# Mutating a minibinder against a DUF4351 domain-containing protein

The target was a DUF4351 domain-containing protein from Pseudomonadota.

Target sequence: MHKHFCAHFWEQQGLEQGLQKGRLEGETSLLERQFIKRFGALTEETRARLRASSSEQRQLWAERIFDALNLEDVFIDD

Starting binder sequence: MSEKEIVEEEFERQERIYDLRLELFDLMLKNKKILPPEVFDRGRKILASGEPSEEELEERIKKIKEIIEKNR

The two are predicted to dock like this:
């Protein structure tokens, strides 16, 4: 998803909001919701870590989420 | 034809994909115990990929639901 495509489209009708939502619901946003769904509310530290993450880190974390007992276990090798 | 129609179609597709990813995640999490390891691992890789197709997600969900139904 290209970030520079995301100029202020939310001022337009609901269609632009939907496109913005689709770009914002990329792998980072999905992983965040999966973390919340499994582990509950996230700290600011965790959200910052997600924002700074690479695609490779997110792929690793997405696989770990099913085996982890808690959120710290997802990040333990970092 | 218009830029609006293109944006609307992409929005609807992204919403369907997002919802399918969440549904697959929920199904796998709730049914981890009864899913064959190869089925579970395939779903895990699909969810970990950057952009799974709508069709790929739908096929995986259908397969998992069939397994759940057979165990019920």
């Amino acid at each position: 998803m290209h970030k520079h495509f995301c100029a202020h489209f939310w001022e337009q009708q609901g269609l632009e909001q939907g496109l913005q939502k689709g770009r914002l619901e990329g792998e980072t946003s999905l992983l965040e919701r999966q973390f919340i769904k499994r582990f509950g509310a996230l700290t600011e530290e965790t959200r910052a870590r997600l924002r700074a993450s690479s695609s490779e880190q997110r792929q690793l974390w997405a696989e770990r989420i099913f085996d982890a007992l808690n959120l710290e276990d997802v990040f333990i090798d970092d | 034809m218009s830029e609006k129609e293109i944006v609307e179609e992409e929005f609807e597709r992204q919403e369907r994909i997002y919802d399918l990813r969440l549904e697959l995640f929920d199904l796998m999490l709730k049914n981890k115990k009864i899913l064959p390891p190869e089925v579970f691992d395939r779903g895990r890789k699909i969810l970990a990929s950057g952009e799974p197709s709508e069709e790929e997600l739908e096929e995986r969900i259908k397969k998992i639901k069939e397994i759940i139904e057979k165990n019920r």

All structures and binding effects described here were computed, and none was measured.

## 1. Phe11 to tryptophan

Tryptophan in place of the binder's Phe11 left predicted affinity about the same. Phenylalanine, on the first helix, had only grazed target Leu19, and tryptophan brushed target Gly18 and Leu19 just as lightly. The larger ring apparently found little more to hold, and the starting design remained the template for the next mutant.

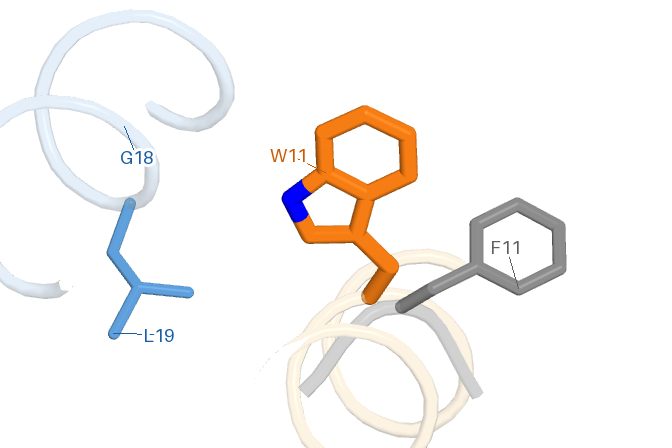
Tryptophan (orange) in place of Phe11 (gray) near target Gly18 and Leu19 (blue), with the old binder overlaid on the new pose. Only one of the repeated predictions is pictured each time, with dashes for its possible hydrogen bonds; some don't hold up in repeat predictions, and the text doesn't count them.

## 2. Lys4 to tyrosine

With tyrosine in place of Lys4, near the binder's N-terminus, predicted affinity held steady. Lysine had made no consistent contact, whereas tyrosine hydrogen-bonded to target Glu11 and rested against target Leu15. Binder Glu3 also gained a hydrogen bond to target His8, and binder Phe11 settled against target Leu19. These additions brought no evident benefit, and the mutation was dropped.

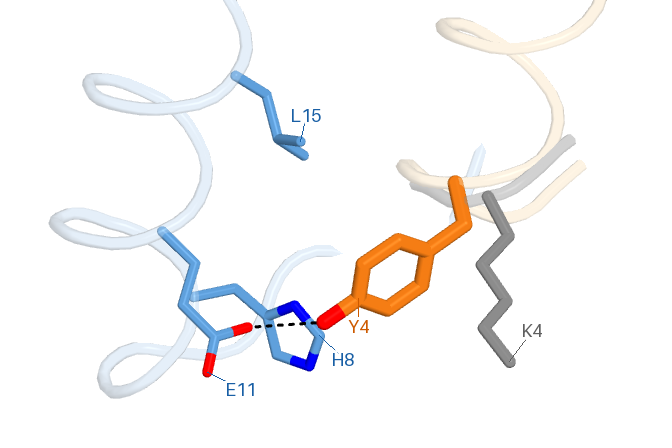
Tyrosine in place of Lys4 near target His8, Glu11 and Leu15, with the old binder overlaid on the new pose.

## 3. Phe11 to isoleucine

Isoleucine in place of the binder's Phe11 gave neither a predicted gain nor a loss. Like both aromatic rings, the branched side chain only skimmed target Leu19, suggesting that this position contributed little in this template. Phenylalanine stayed.

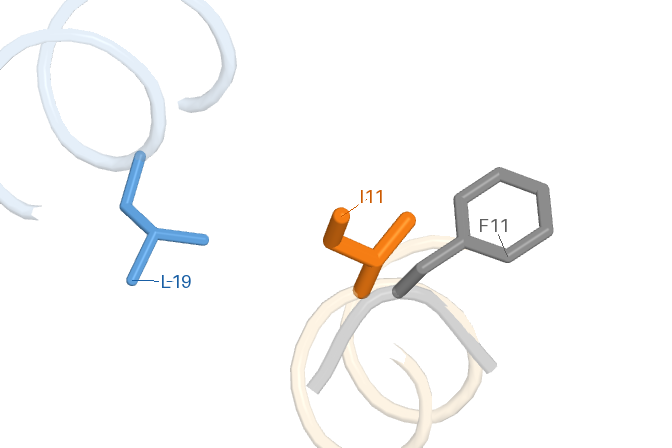
Isoleucine in place of Phe11 near target Leu19, with the old binder superimposed on the new pose.

## 4. Lys45 to threonine

Threonine in place of Lys45, on the binder's second helix, made no appreciable difference to predicted affinity. A salt bridge to target Glu63 disappeared and threonine found no lasting partner, while binder Phe11 leaned onto target Leu19. Salt bridges often yield little net energy because both charges must shed water, which may have applied here. The template was unchanged.

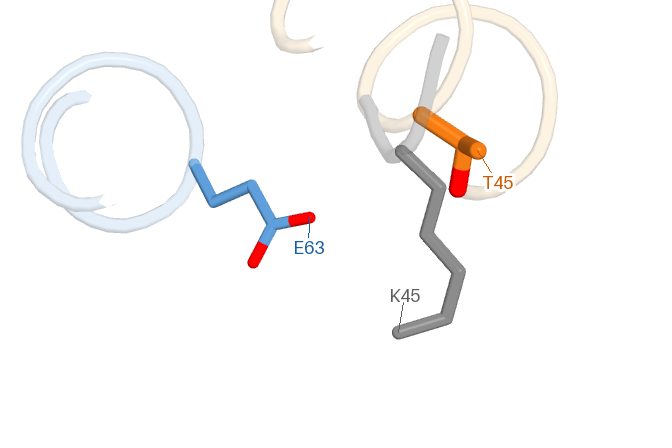
Threonine in place of Lys45, shown with target Glu63.

## 5. Gln14 to methionine

With methionine in place of Gln14, on the binder's first helix, predicted affinity rose. Glutamine had lacked a stable contact, but methionine lay against target Arg23, whose hydrocarbon stem can accommodate a flexible nonpolar neighbour. Binder Glu10 also formed a salt bridge with that arginine, and binder Phe11 closed onto target Leu19. The gain plausibly reflected a better fit along this whole stretch, and the mutant became the template.

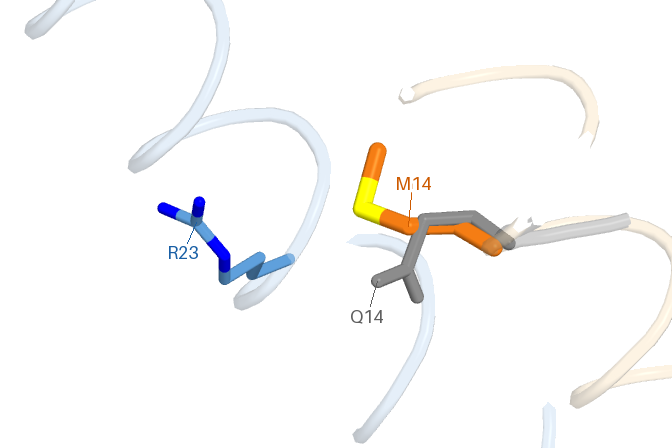
Methionine in place of Gln14 beside target Arg23, with the old binder overlaid on the new pose.

## 6. Tyr18 to histidine

Histidine in place of Tyr18, midway along the binder's first helix, produced a predicted loss. Both rings lay against target Ser29 and Leu30, but tyrosine's hydrogen bond to target Ser29 gave way to one between histidine and target Arg33. That exchange alone did not explain the loss. The template kept tyrosine.

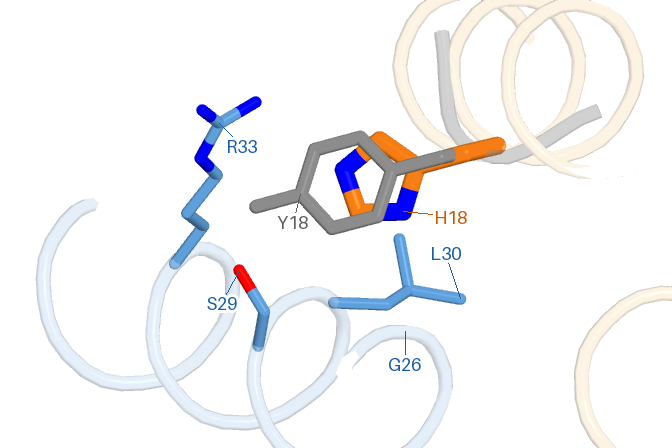
Histidine in place of Tyr18 among target Gly26, Ser29, Leu30 and Arg33.

## 7. Leu29 to phenylalanine

Phenylalanine in place of Leu29, late in the binder's first helix, caused a large predicted loss. Leucine had nestled against target Arg38, whereas the mutant could not be placed reliably on the target. The rigid ring may have been too bulky for that space, though the uncertain structure could not confirm this. Leucine was retained.

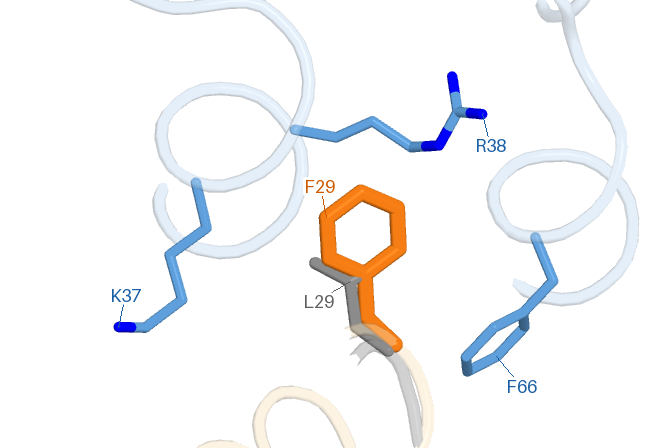
Phenylalanine in place of Leu29, shown with target Lys37, Arg38 and Phe66.

## 8. Tyr18 to asparagine

Asparagine in place of the binder's Tyr18 left predicted affinity essentially level. The smaller amide gave up target Ser29, stayed against target Leu30 and hydrogen-bonded to the backbone of target Gly26. Elsewhere, binder Asp19 formed a salt bridge with target Arg33, and binder Val7 and Leu22 reached target Leu19 and Gln34, respectively. The old and new interactions seemed to balance, and the template stayed as it was.

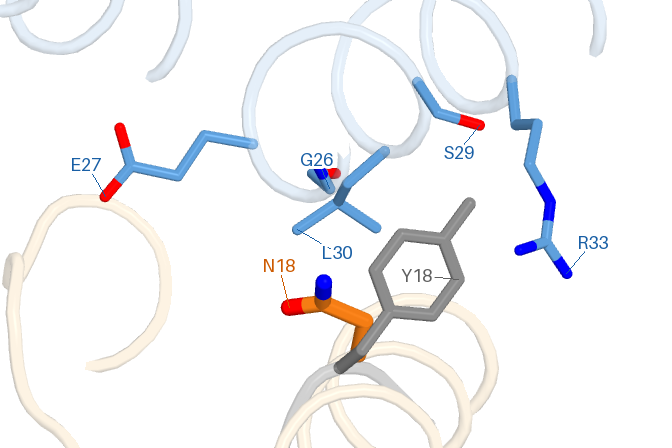
Asparagine in place of Tyr18 among target Gly26, Glu27, Ser29, Leu30 and Arg33.

## 9. Met14 to glutamine, Leu22 to serine and Phe25 to proline

This mutant carried glutamine in place of Met14, serine in place of Leu22 and proline in place of Phe25, and its predicted affinity fell steeply. No dependable binding arrangement emerged. In the template, Met14 had met target Arg23, Leu22 had met target Leu30 and Arg33, and Phe25 had sat among target Gln34, Lys37, Ile65 and Phe66.

The mutations removed much nonpolar surface, and proline probably disturbed the first helix because it lacks a backbone amide hydrogen. Their separate effects could not be distinguished, and none was kept.

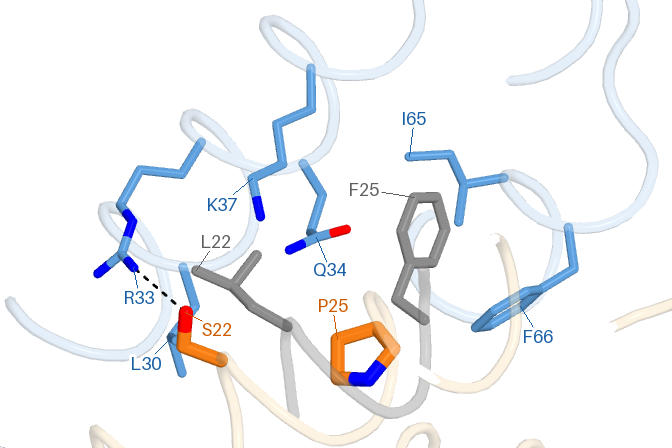
Proline in place of Phe25 and serine in place of Leu22, with target Leu30, Arg33, Gln34, Lys37, Ile65 and Phe66.

## 10. Arg21 to lysine

Lysine in place of the binder's Arg21 had little effect on predicted affinity. Both residues have long hydrocarbon stems, and both rested against target Leu30. Nearby, binder Tyr18 left target Ser29 and Leu30 for a hydrogen bond to the backbone of target Arg23, while binder Val7 picked up target Leu19. The template was not updated.

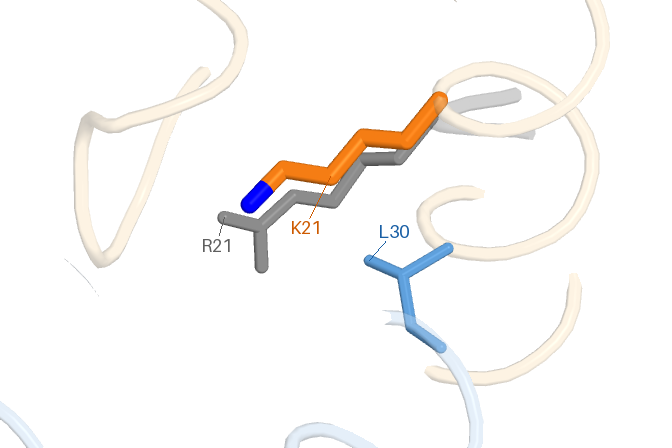
Lysine in place of Arg21 beside target Leu30.

## 11. Val7 to serine

With serine in place of Val7, early in the binder's first helix, predicted affinity fell. Valine had made a nonpolar contact with target Leu15, and the mutant's position on the target was uncertain. A small polar side chain was probably a poor partner for that leucine, so valine stayed.

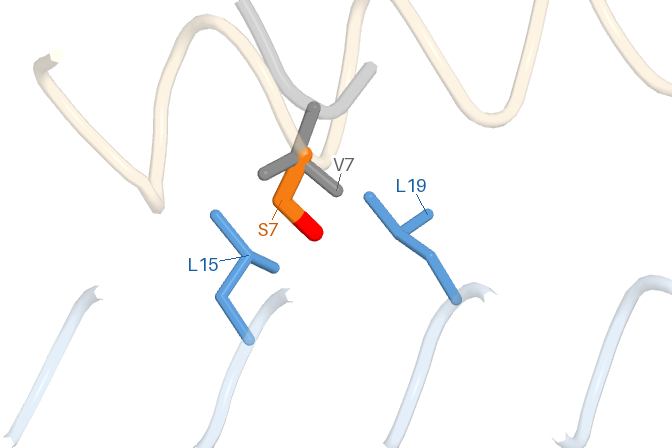
Serine in place of Val7, shown with target Leu15 and Leu19.

## 12. Phe25 to methionine

Methionine in place of the binder's Phe25 brought a predicted loss. It preserved contact with target Gln34, Ile65 and Phe66 but no longer reached target Lys37. Binder Leu29 gained target Phe66, yet binder Lys32 lost its hydrogen bond to that residue's backbone, and binder Tyr18 parted from target Ser29. A flexible chain probably filled this site less well than a flat ring, and the mutation was discarded.

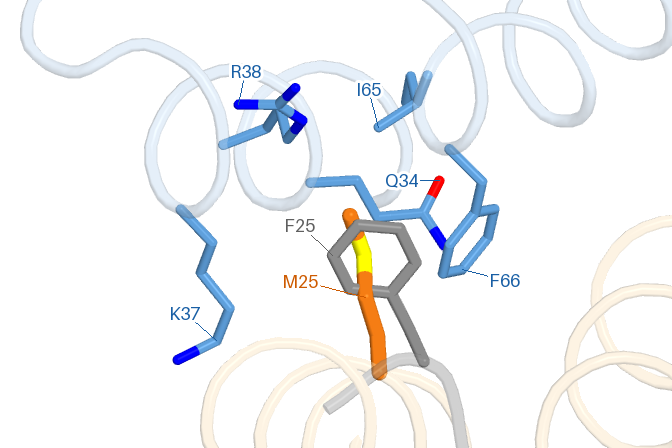
Methionine in place of Phe25 among target Gln34, Lys37, Arg38, Ile65 and Phe66.

## 13. Phe11 to tryptophan, Arg21 to lysine and Leu47 to histidine

Together, tryptophan in place of Phe11, lysine in place of Arg21 and histidine in place of Leu47 gave a large predicted gain. Where binder Phe11 had touched target Leu19, tryptophan lay against target His2, Lys3, Cys6 and Gly22. Binder Lys21 maintained the contact with target Leu30. On the second helix, His47 kept leucine's contact with target Phe66, added target Ala62, and hydrogen-bonded to target Gln34 and the Ala62 backbone. Binder Tyr18 exchanged target Ser29 for Glu27, while binder Phe25 and Leu29 gained target Arg38 and Phe66, respectively.

Histidine can pack and satisfy polar groups at once, which offered a plausible explanation, especially as the other mutations had each been neutral in earlier mutants. However, it was never tested alone, so the credit belonged to the combination. All three mutations entered the template.

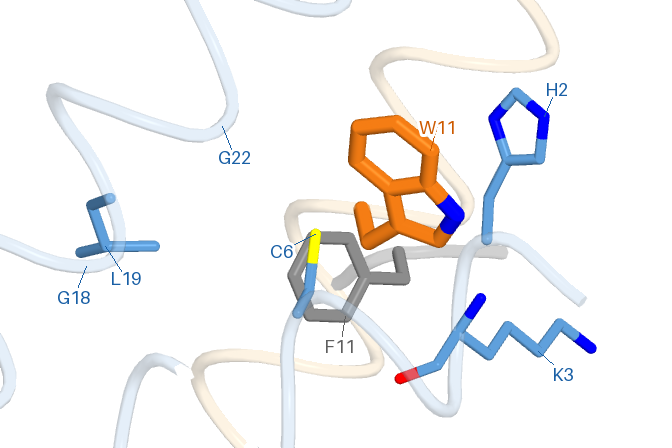
Tryptophan in place of Phe11, shown with target His2, Lys3, Cys6, Gly18, Leu19 and Gly22.

## 14. Phe25 to tryptophan

Tryptophan in place of the binder's Phe25 lowered predicted affinity. Like phenylalanine, it touched target Gln34, Lys37, Arg38, Ile65 and Phe66. Binder Leu29 lost target Arg38, although binder Trp11 gained a hydrogen bond to the backbone of target Gly18. Taken with the methionine mutant, this suggested a site matched to phenylalanine's size and shape, and Phe25 remained.

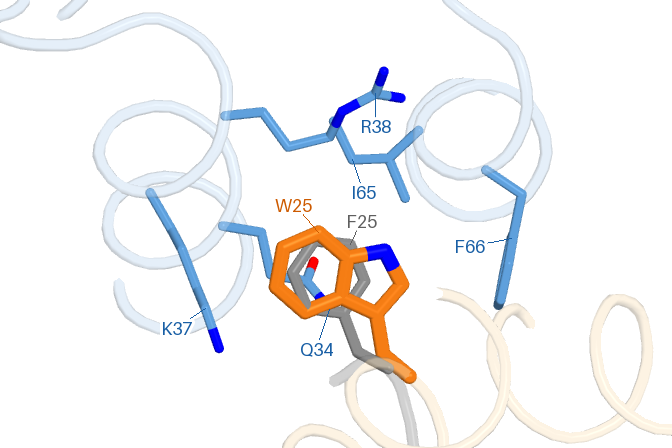
Tryptophan in place of Phe25 among target Gln34, Lys37, Arg38, Ile65 and Phe66.

## 15. Arg44 to valine

With valine in place of Arg44, on the binder's second helix, predicted affinity hardly moved. Valine still touched target Glu63 and Phe66 but could not reproduce arginine's salt bridge to target Asp67. As at binder position 45, the charge pair appeared dispensable. The template retained arginine.

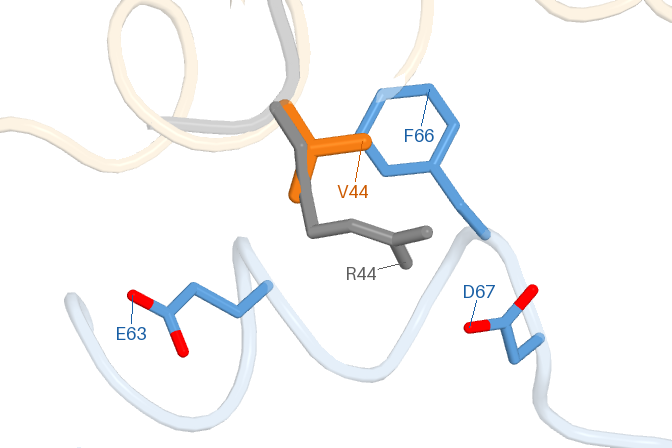
Valine in place of Arg44 near target Glu63, Phe66 and Asp67.

## 16. Glu3 to alanine, Val7 to asparagine and Glu12 to tyrosine

Alanine in place of Glu3, asparagine in place of Val7 and tyrosine in place of Glu12 led to a large predicted loss, with no trustworthy model of the complex. In the template, Glu3 had lain against target Trp10 and Leu15, Val7 had touched target Trp10 and Leu19, and Glu12 had formed a salt bridge with target Lys3. The polar residue at position 7 echoed the serine mutant, but any of these mutations could have contributed. All were set aside.

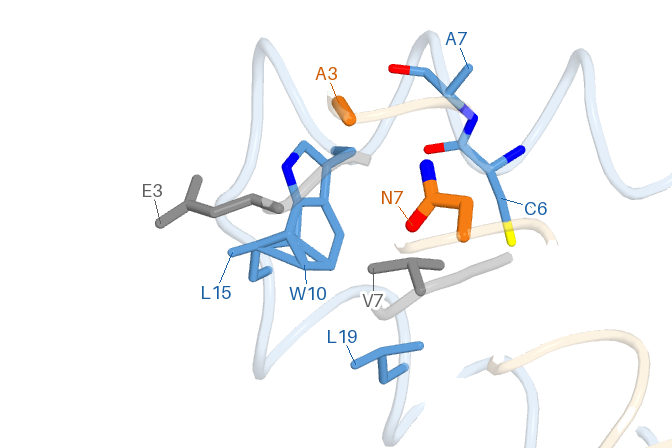
Asparagine in place of Val7 and alanine in place of Glu3, with target Cys6, Ala7, Trp10, Leu15 and Leu19.

## 17. Tyr18 to asparagine

Asparagine in place of the binder's Tyr18 raised predicted affinity. In this template, tyrosine had rested against target Gly26 and Glu27. Asparagine touched target Leu30 and hydrogen-bonded to the backbone of target Gly26, where the absence of a side chain leaves room for a short amide. Binder Val7 also reached target Gly18, and binder Trp11 hydrogen-bonded to that glycine's backbone.

The same mutation had been neutral in mutant 8, so its value evidently depended on the surrounding sequence. Perhaps tyrosine was cheaper to replace once its contacts with target Ser29 were gone. This mutant became the template.

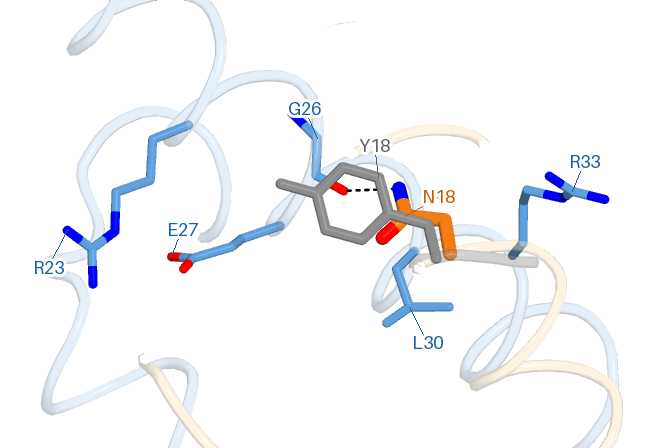
Asparagine in place of Tyr18 among target Arg23, Gly26, Glu27, Leu30 and Arg33.

## 18. Ala48 to lysine

With lysine in place of Ala48, on the binder's second helix, predicted affinity fell sharply. Alanine had fitted against target Ala62 and Glu63, whereas lysine made only glancing contact with target Gln59 and Glu63, despite the latter's opposite charge. Binder Asn18, Phe25 and Leu29 lost target Leu30, Arg38 and Phe66, respectively, and new contacts with target Arg33 and Lys37 did not compensate. The long side chain probably shifted the binder out of its close fit, and alanine was kept.

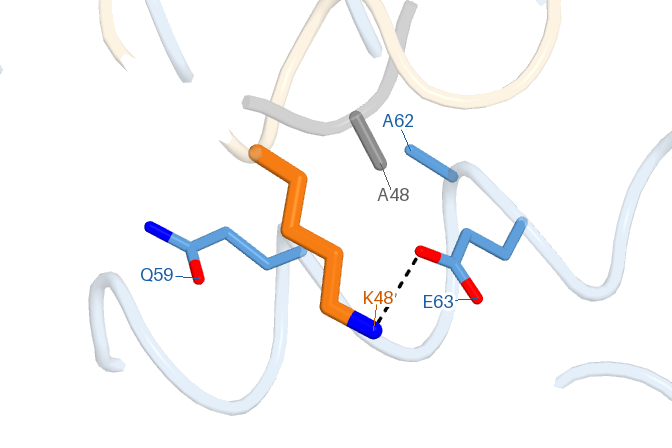
Lysine in place of Ala48 near target Gln59, Ala62 and Glu63.

## 19. Ala48 to tryptophan

Tryptophan in place of the binder's Ala48 resulted in a large predicted loss. The ring spread across target Glu27, Leu30, Leu31, Arg58, Gln59 and Ala62, and the first helix again gained contacts with target Arg33 and Lys37. However, binder Phe25, Leu29 and Arg44 lost their packing against target Arg38, Phe66 and Glu63, respectively. Similar disruption from such different side chains pointed to size as the likely problem, and the template kept alanine.

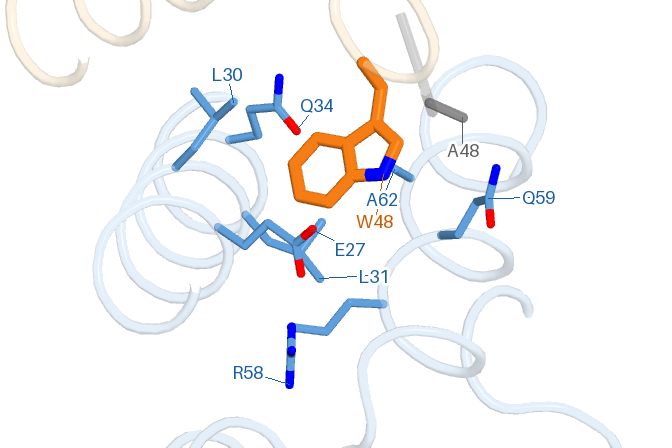
Tryptophan in place of Ala48 among target Glu27, Leu30, Leu31, Gln34, Arg58, Gln59 and Ala62.

## The final design and what the predictions favored

The best design was mutant 17, a large predicted gain over the start. It carried Trp11, Met14, Asn18, Lys21 and His47, and its interface was modelled with confidence.

Final binder sequence: MSEKEIVEEEWERMERINDLKLELFDLMLKNKKILPPEVFDRGRKIHASGEPSEEELEERIKKIKEIIEKNR

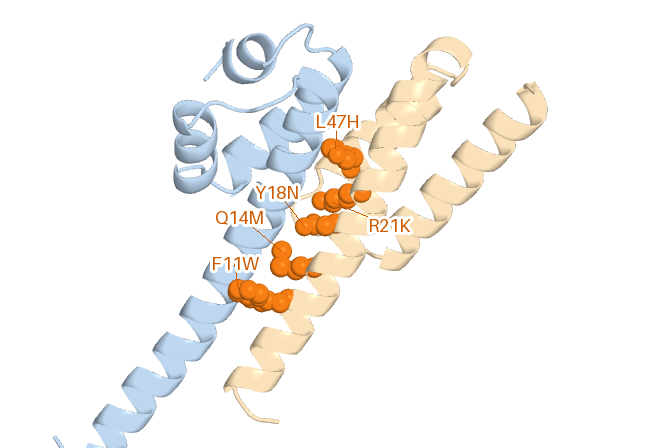
The whole final complex, with the target pale blue, the binder pale orange and the side chains that differ from the start as orange spheres.

The predictions favored a closely fitted nonpolar cluster around target Phe66, including binder Phe25, Met28, Leu29 and Phe40. Phenylalanine outperformed methionine and tryptophan at position 25, as leucine did phenylalanine at 29. Beside this cluster, they favored a small residue at binder position 48, against target Ala62 and Glu63. Binder His47 supplied hydrogen bonds to target Gln34 and the Ala62 backbone, although its benefit was seen only together with Trp11 and Lys21.

Along the rest of the binder's first helix, the predictions favored nonpolar valine at position 7, facing target Leu15 and Leu19, and side chains able to reach the backbone at the target's glycines: binder Trp11 at Gly18 and binder Asn18 at Gly26. Binder Lys21 and Leu22 covered target Leu30, with arginine serving about equally well at 21 when compared directly. Methionine at 14 gave a predicted gain when introduced, though it was not among the final contacts. The salt bridges from binder positions 44 and 45 could each be removed at little predicted cost.

The predictions argued against bulk at binder positions 29 and 48, a polar residue at 7 and, probably, proline within the first helix. Extra contacts were no guarantee of higher predicted affinity, particularly when they came at the expense of the fit around target Arg38 and Phe66.